Tuning a minibinder against glucosyl-3-phosphoglycerate synthase

The target is glucosyl-3-phosphoglycerate synthase from Bacillota, or possibly one domain of it: MANEELVILIPAYNEGPRIGSVLDVVCSYKREKRIIVIDDGSNDDTAKCAQQYPVELLQHTQNRGKGAALQTAIDYVKHASYWLFLDADLINLRHEHMDALLEPLRIDPKIGMTIGMFQKGGKLSVDLAQRFFAILNGQRGLSGKFVETLPNLSWTRFGVEIFLSRVAQHQGVPIAMPILRGITHHTKESKLGFVPGFRYRLQMYRECIYALMNWQRFIPLPSNTEVCSNNKLEFEEKR

The starting design is a minibinder of 75 residues: MELTDLEIISGMLLLMKEEVEDDDDEDGEEVAEEIDELAEEVEEGEEDNTSSSTSRKARRIALKVIEFMDEYLFN

Co-folded model of the target and the binder:
């Protein structure tokens, strides 16, 4: 029975030079899984590179942001026991990192999400970001139950990690934060050059702040109040 | 999550300042000074721990940070 199905989501935008090293690791992971790459309207050979691997490829015709890419994959798959979100630009991803993100969900069914914490990946700028952006890390394990309760992610763009964390806190869903040693990201400067990379990172920060300040507008009304007041009329209001 | 909205904003401001200072030019110093002014506002907001006052301050500071980044992105 496939009642412990694992789905791995890898959203990608202009990651052609980098996605292969991530997919080498993910595809060789010794566990039954589906691997979904979401090409978010890339202008480079991201999709072509992903097609060289035994993955399911979903493509947007234009860039819609990381949140929309993840939502597209969630809608496509619908149900899984465990979900693993991984960025397409990781350096030194290893199977033990994937295990660390998933194992807490298997051991404790109350845990709905894990958030990877990078520790000393060897690049100074990424290490400093780790100190201040632990909750922004895109390497996450999610239980199927938590994913089924998520509001729509499509509006979040780069703020999706903040939104996921705030939703979990709002729902009272426990979060574990395993330490992932020896892993990091490529910087936008190494991909684009300094000036375009910095402007891209400012856009990313802007979207994170937008999500931080507006996330409550995108969740349903608290159900505990409405459920209590509407228990007798539930059929009439929901239908 | 244990980090407040203001703590997250503070972390972002620190990263932005470090990137600007690594350029080591006169325009970078002016931008770093503006970032320092925003960071001072965040620090003052963190010292005011009333929940409704803190939420309004976080939103006000966030809007200033967004306006700063928009000027940088669209110039």
């Amino acid at each position: 029975m496939a009642n412990e199905e694992l789905v791995i989501l890898i959203p990608a935008y202009n990651e052609g030079p980098r996605i292969g090293s991530v997919l080498d690791v993910v595809c060789s992971y010794k566990r039954e899984k589906r691997i979904i790459v979401i090409d978010d309207g890339s202008n480079d050979d991201t999709a072509k590179c992903a097609q060289q691997y035994p993955v399911e490829l979903l493509q947007h015709t234009q860039n819609r942001g990381k949140g929309a890419a993840l939502q597209t994959a969630i809608d496509y798959v619908k149900h899984a026991s465990y979900w693993l979100f991984l960025d397409a630009d990781l350096i030194n991803l290893r199977h033990e990192h994937m295990d660390a993100l998933l194992e807490p969900l298997r051991i404790d069914p109350k845990i709905g999400m894990t958030i990877g914490m990078f520790q000393k990946g060897g690049k100074l700028s990424v290490d400093l970001a780790q100190r201040f952006f632990a909750i922004l890390n895109g390497q996450r394990g999610l239980s199927g139950k938590f994913v089924e309760t998520l509001p729509n992610l499509s509006w979040t763009r780069f703020g999706v990690e903040i939104f996921l964390s705030r939703v979990a806190q709002h729902q009272g869903v426990p979060i574990a934060m395993p330490i992932l040693r020896g892993i990091t990201h490529h910087t936008k400067e190494s991909k684009l050059g300094f000036v375009p990379g910095f402007r891209y990172r400012l856009q990313m920060y802007r979207e994170c702040i937008y999500a931080l300040m507006n996330w409550q507008r995108f969740i349903p009304l608290p159900s505990n109040t409405e459920v209590c007041s509407n228990n007798k009329l539930e059929f009439e209001e929901k239908r | 999550m244990e980090l407040t909205d203001l703590e997250i904003i503070s972390g972002m401001l620190l990263l932005m300042k470090e990137e600007v200072e690594d350029d080591d030019d006169e325009d970078g110093e002016e931008v770093a000074e503006e970032i320092d002014e925003l960071a001072e506002e965040v620090e003052e907001g963190e010292e005011d721990n009333t929940s409704s006052s803190t939420s309004r301050k976080a939103r006000r500071i966030a809007l200033k940070v967004i306006e700063f980044m928009d000027e940088y992105l669209f110039n």

The site is mostly helical. The target offers hydrophobic side chains, including F132, I135, L202, Y205, I209, L212 and M213, along with the positively charged R166, R199, R201 and R206. The binder meets them mainly with its first and third helices. All structures here are computed, as is every judgment of stronger, weaker or unchanged binding; nothing is measured. Each variant is made from and compared with the current lead, initially the starting design.

Q: Do D5P and L73V together damage binding to the target?

A: They do; predicted binding suffers badly. In the current lead, binder D5 forms a salt bridge with target R166, while binder L73 rests against target R199 and L202. The variant cannot be placed reliably on the target. Proline removes the charge and may disturb the first helix, and valine has less reach than leucine, so either could be responsible.

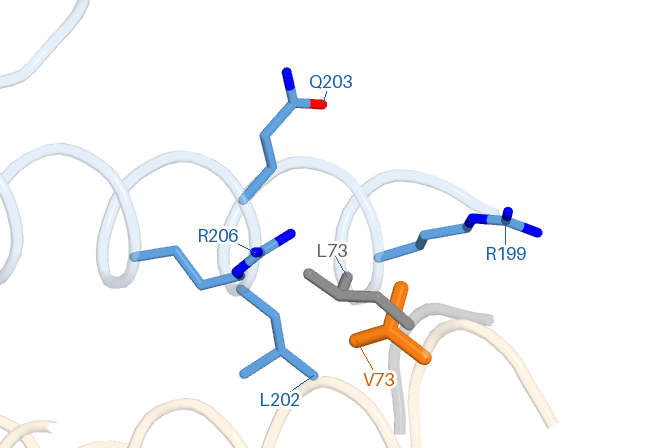
L73V is shown with target R199, L202, Q203 and R206, with the old side chain gray, the new one orange and the target's residues blue. Dashes in these pictures mark polar contacts in a single prediction; some don't hold up in repeat predictions, and the text doesn't count them.

Q: Does pairing L3F with M12Q reduce the binder's affinity?

A: Yes, computed affinity falls. Binder L3, in a loop, only grazes target F132 and R166, whereas M12, on the binder's first helix, lies against target C208 and I209. No dependable bound structure emerges for the variant. A polar glutamine may suit that hydrophobic patch poorly, though the phenylalanine could also contribute.

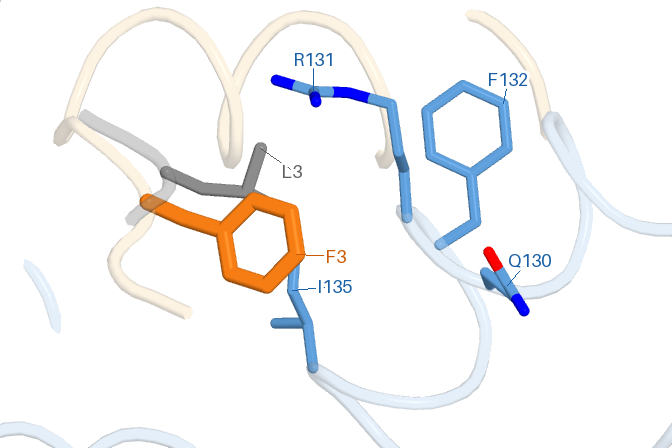
L3F is shown beside target Q130, R131, F132 and I135.

Q: How do A39I and L73K change affinity for the target?

A: They are predicted to raise it. Position 39, on the binder's second helix, makes no lasting target contact before or after. On the third helix, K73 keeps the backbone hydrogen bond to target R199 but gives up leucine's packing against target R199 and L202. These contacts do not explain the gain, and neither mutation can be credited alone. Both are carried forward in the current lead.

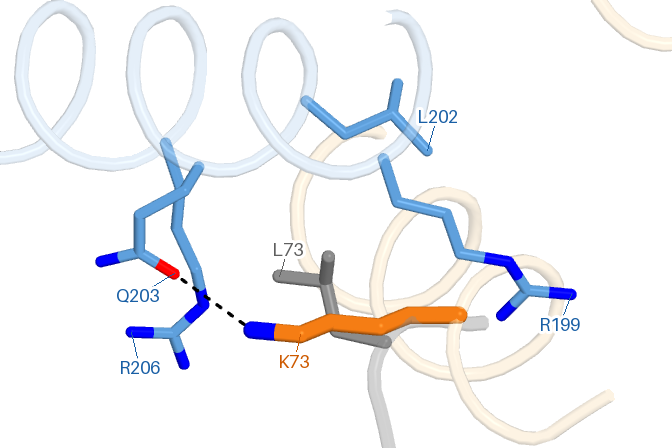
L73K appears with target R199, L202, Q203 and R206.

Q: Might I8L with I9K make this a weaker binder?

A: Yes, a far weaker one, by prediction. Both isoleucines sit on the first helix and touch target L212, and binder I8 also reaches target F132 and I135. The variant's position on the target is uncertain, so its contacts cannot be read. Reshaping one side chain and charging its neighbour plausibly spoils a close hydrophobic fit.

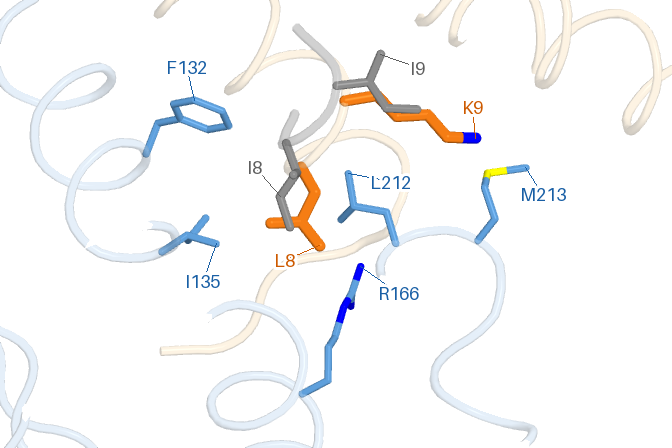
I8L and I9K are drawn with target F132, I135, R166, L212 and M213.

Q: Does I9A alone reduce binding?

A: Yes, modelled binding drops sharply, and again there is no trustworthy placement. Alanine is comfortable in a helix and adds no charge, so the likely cost is the missing bulk that binder I9 sets against target L212. A contact that looks modest can evidently matter a great deal.

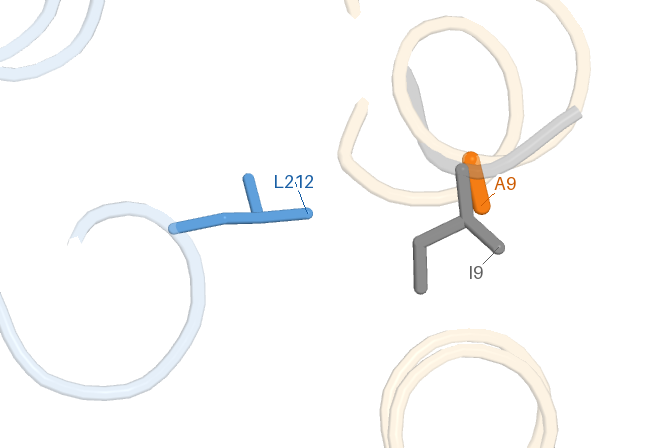
I9A is shown next to target L212.

Q: Is binding damaged by A62W together with D70Y?

A: It is; predicted binding suffers greatly. On the binder's third helix, A62 sits against target M213 and D70 forms a salt bridge with target R206. The variant finds no convincing way to bind. Tryptophan may be too large for alanine's space, and tyrosine cannot supply the negative charge, but the two effects cannot be separated.

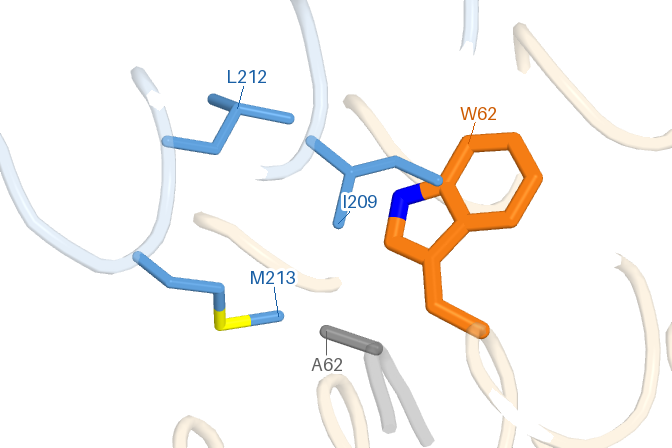
A62W appears beside target I209, L212 and M213.

Q: Does D5Y lower the binder's affinity for the target?

A: Yes, computed affinity is much lower. Tyrosine still touches target L212 and M213, and binder L63 gains a contact with that same methionine, but the salt bridge to target R166 is gone. The inference is that position 5 needs its charge, and that packing is no substitute.

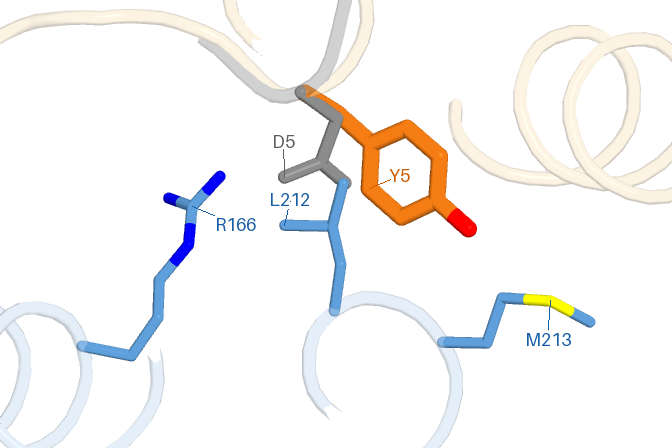
D5Y is drawn with target R166, L212 and M213.

Q: What does I8K do to affinity?

A: It is expected to lower it steeply. The lysine keeps contact with target F132 and L212, loses target I135, and brings a positive charge close to target R166. Binder L3 also loses its backbone hydrogen bond to that arginine, and binder D5 and I9 come away from target L212. Repulsion probably unsettles this end of the helix, and a new salt bridge from binder D22 to target K123 does not compensate.

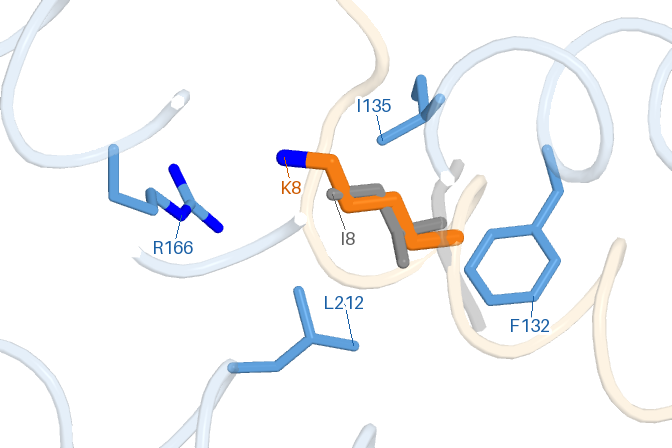
I8K is shown among target F132, I135, R166 and L212.

Q: Would M12F with S55R make the binder weaker?

A: Not weaker; it is predicted to be stronger, in fact. In the current lead, binder M12 touches target F132, Y205 and I209. Phenylalanine keeps these and adds target L136, I162 and C208, as though its ring fills a hydrophobic pocket more completely. Position 55, on the binder's third helix, has no persistent target contact either way. That makes M12F the likelier cause, although it is not tested alone. Both mutations join the current lead.

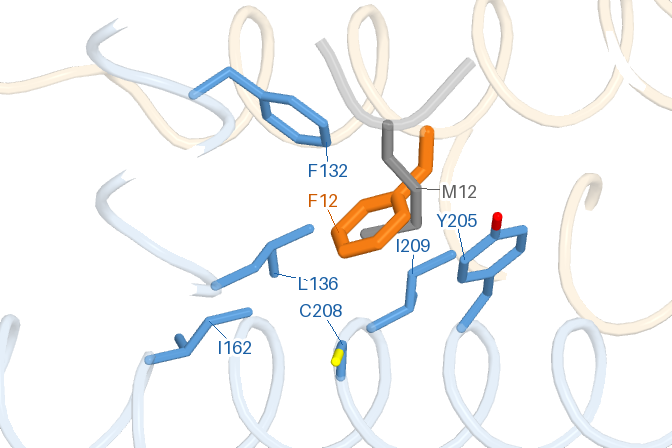
M12F appears among target F132, L136, I162, Y205, C208 and I209.

Q: Do F12V and F74W reduce binding to the target?

A: Yes, modelled binding declines. Valine retains target F132, Y205 and I209 but no longer reaches target L136, I162 or C208. Near the binder's end, W74 settles against target F198 and L202, where phenylalanine made only glancing contact with the target. The net loss fits the idea that position 12 needs a large hydrophobic side chain, without clearing the tryptophan of blame.

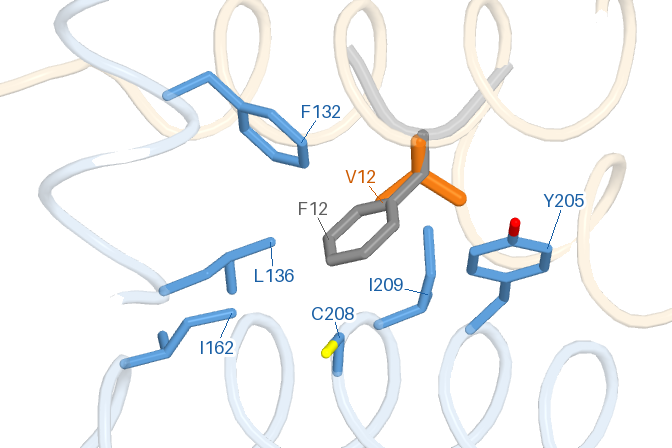
F12V is drawn with target F132, L136, I162, Y205, C208 and I209.

Q: Does combining I8K with V65I harm binding?

A: It does, and the predicted harm is severe. On the third helix, isoleucine at 65 makes firmer contact with target I209 than valine does. But binder K8 again lies near target R166, and binder L3 again loses its backbone hydrogen bond there. Given how I8K fares alone, the lysine is the probable culprit.

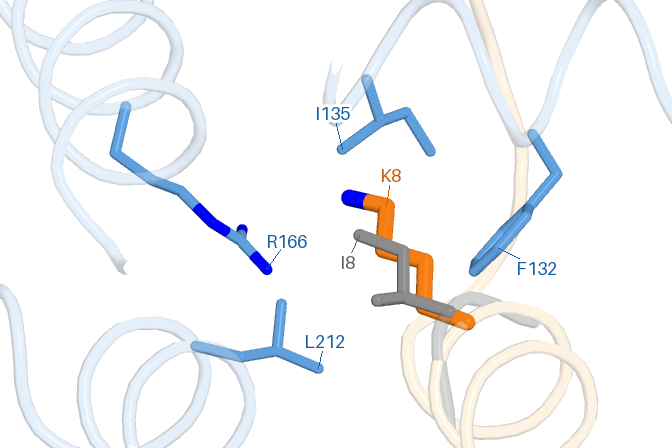
I8K appears beside target F132, I135, R166 and L212.

Q: Is affinity reduced by D5V with G11W?

A: Yes, computed affinity is greatly reduced. Binder G11, on the first helix, scarcely meets target F132, while tryptophan spreads over target L128, A129 and F132. Valine at 5 stays against target L212 but cannot form the salt bridge to target R166. As with D5Y, removing the charge accompanies a large loss, though the bulky tryptophan may carry its own cost.

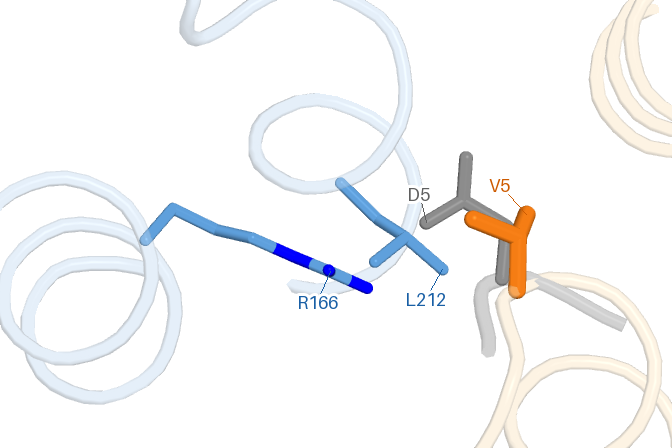
D5V is shown with target R166 and L212.

Q: How does M69I change affinity?

A: It raises predicted affinity. On the third helix, methionine contacts target Y205 and R206, and isoleucine adds target L202. Nearby, binder D70 now leans on target R206, and binder K73 gains a hydrogen bond to target Q203. The branched, less flexible side chain may seat this stretch of helix more snugly. M69I is kept in the current lead.

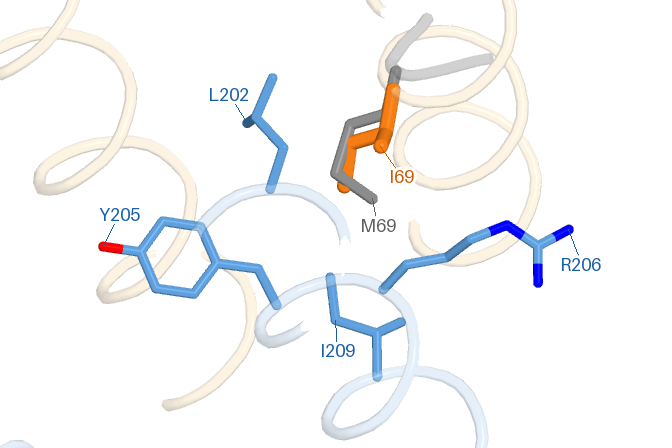
M69I is drawn beside target L202, Y205, R206 and I209.

Q: Could M16I with R59K leave us with a weaker binder?

A: Yes, a weaker binder is expected. On the first helix, M16 spans target L202 and Y205, while isoleucine reaches only the tyrosine. On the third, R59 lies against target M213 and hydrogen-bonds to its backbone, whereas lysine merely brushes it. Either loss could matter, so even conservative swaps deserve care.

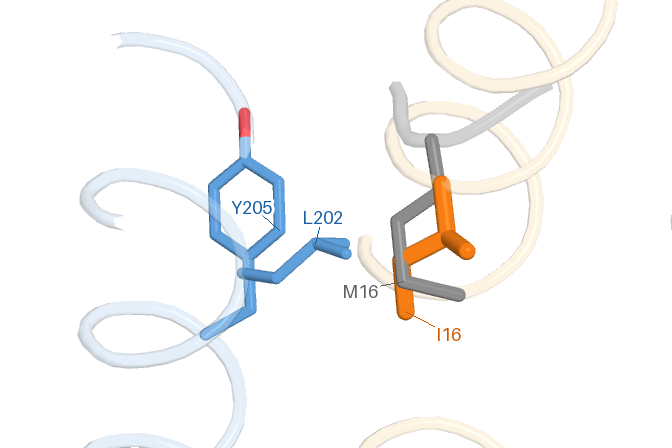
M16I appears with target L202 and Y205.

Q: Does L3N reduce binding to the target?

A: Yes, it reduces modelled binding. In the current lead, this loop leucine nestles among target L128, R131, F132 and I135. Asparagine keeps the backbone hydrogen bond to target R166 but loses that packing, and binder M1 parts from target M177. A small polar side chain seems a poor match for this largely hydrophobic surface.

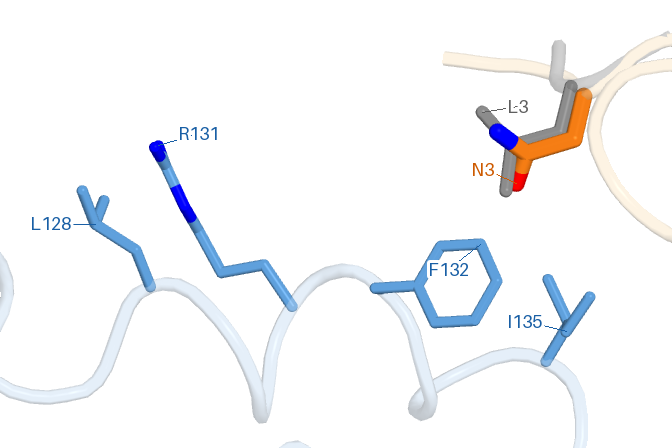
L3N is shown among target L128, R131, F132 and I135.

Q: Does M1Q damage binding?

A: It doesn't; predicted binding is about the same. At the binder's tip, methionine touches target I135 and M177 and makes a backbone hydrogen bond to target Q169. Glutamine trades these for a backbone hydrogen bond to target R131, suggesting an adaptable chain end. With no clear gain, the current lead keeps M1.

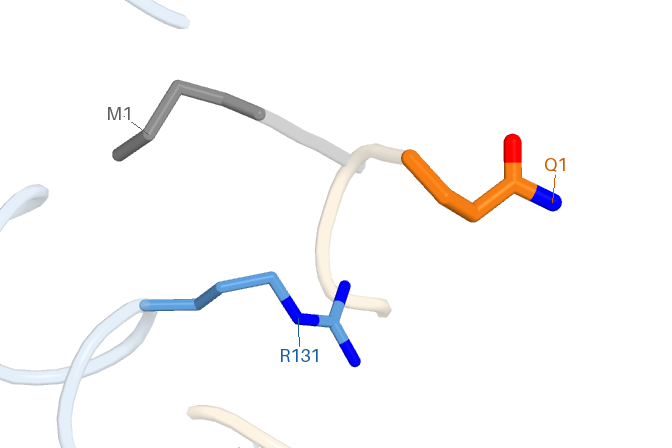
M1Q is shown near target R131, with the old binder laid onto the new pose.

The best design overall carries M12F, A39I, S55R, M69I and L73K, and is predicted to bind far better than the start: MELTDLEIISGFLLLMKEEVEDDDDEDGEEVAEEIDELIEEVEEGEEDNTSSSTRRKARRIALKVIEFIDEYKFN

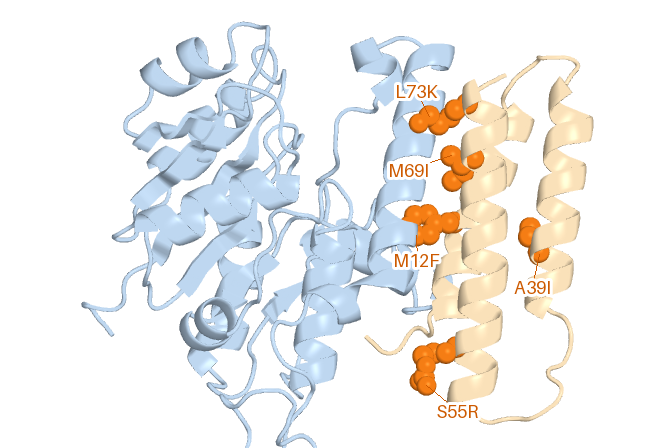
The whole final complex is shown with the target pale blue, the binder pale orange and the side chains that differ from the start as orange spheres.

So what does this target want from a binder? On the first helix, the predictions favor a negative charge at position 5 to pair with target R166, isoleucines at 8 and 9 against target L212, and a large hydrophobic residue such as phenylalanine at 12, reaching target L136, I162 and C208. In the preceding loop they prefer leucine to asparagine at 3, while position 1 tolerates glutamine.

On the third helix, they favor isoleucine at 69 against target L202, Y205 and R206. Binder M16, R59, a small A62, an acidic D70 and K73 also look worth keeping, although the evidence for each comes only from paired mutations. The predictions argue against removing the charge at 5, putting a positive charge at 8 beside target R166, and making the hydrophobic side chains at 9 and 12 smaller or polar, even when the binder gains contacts elsewhere.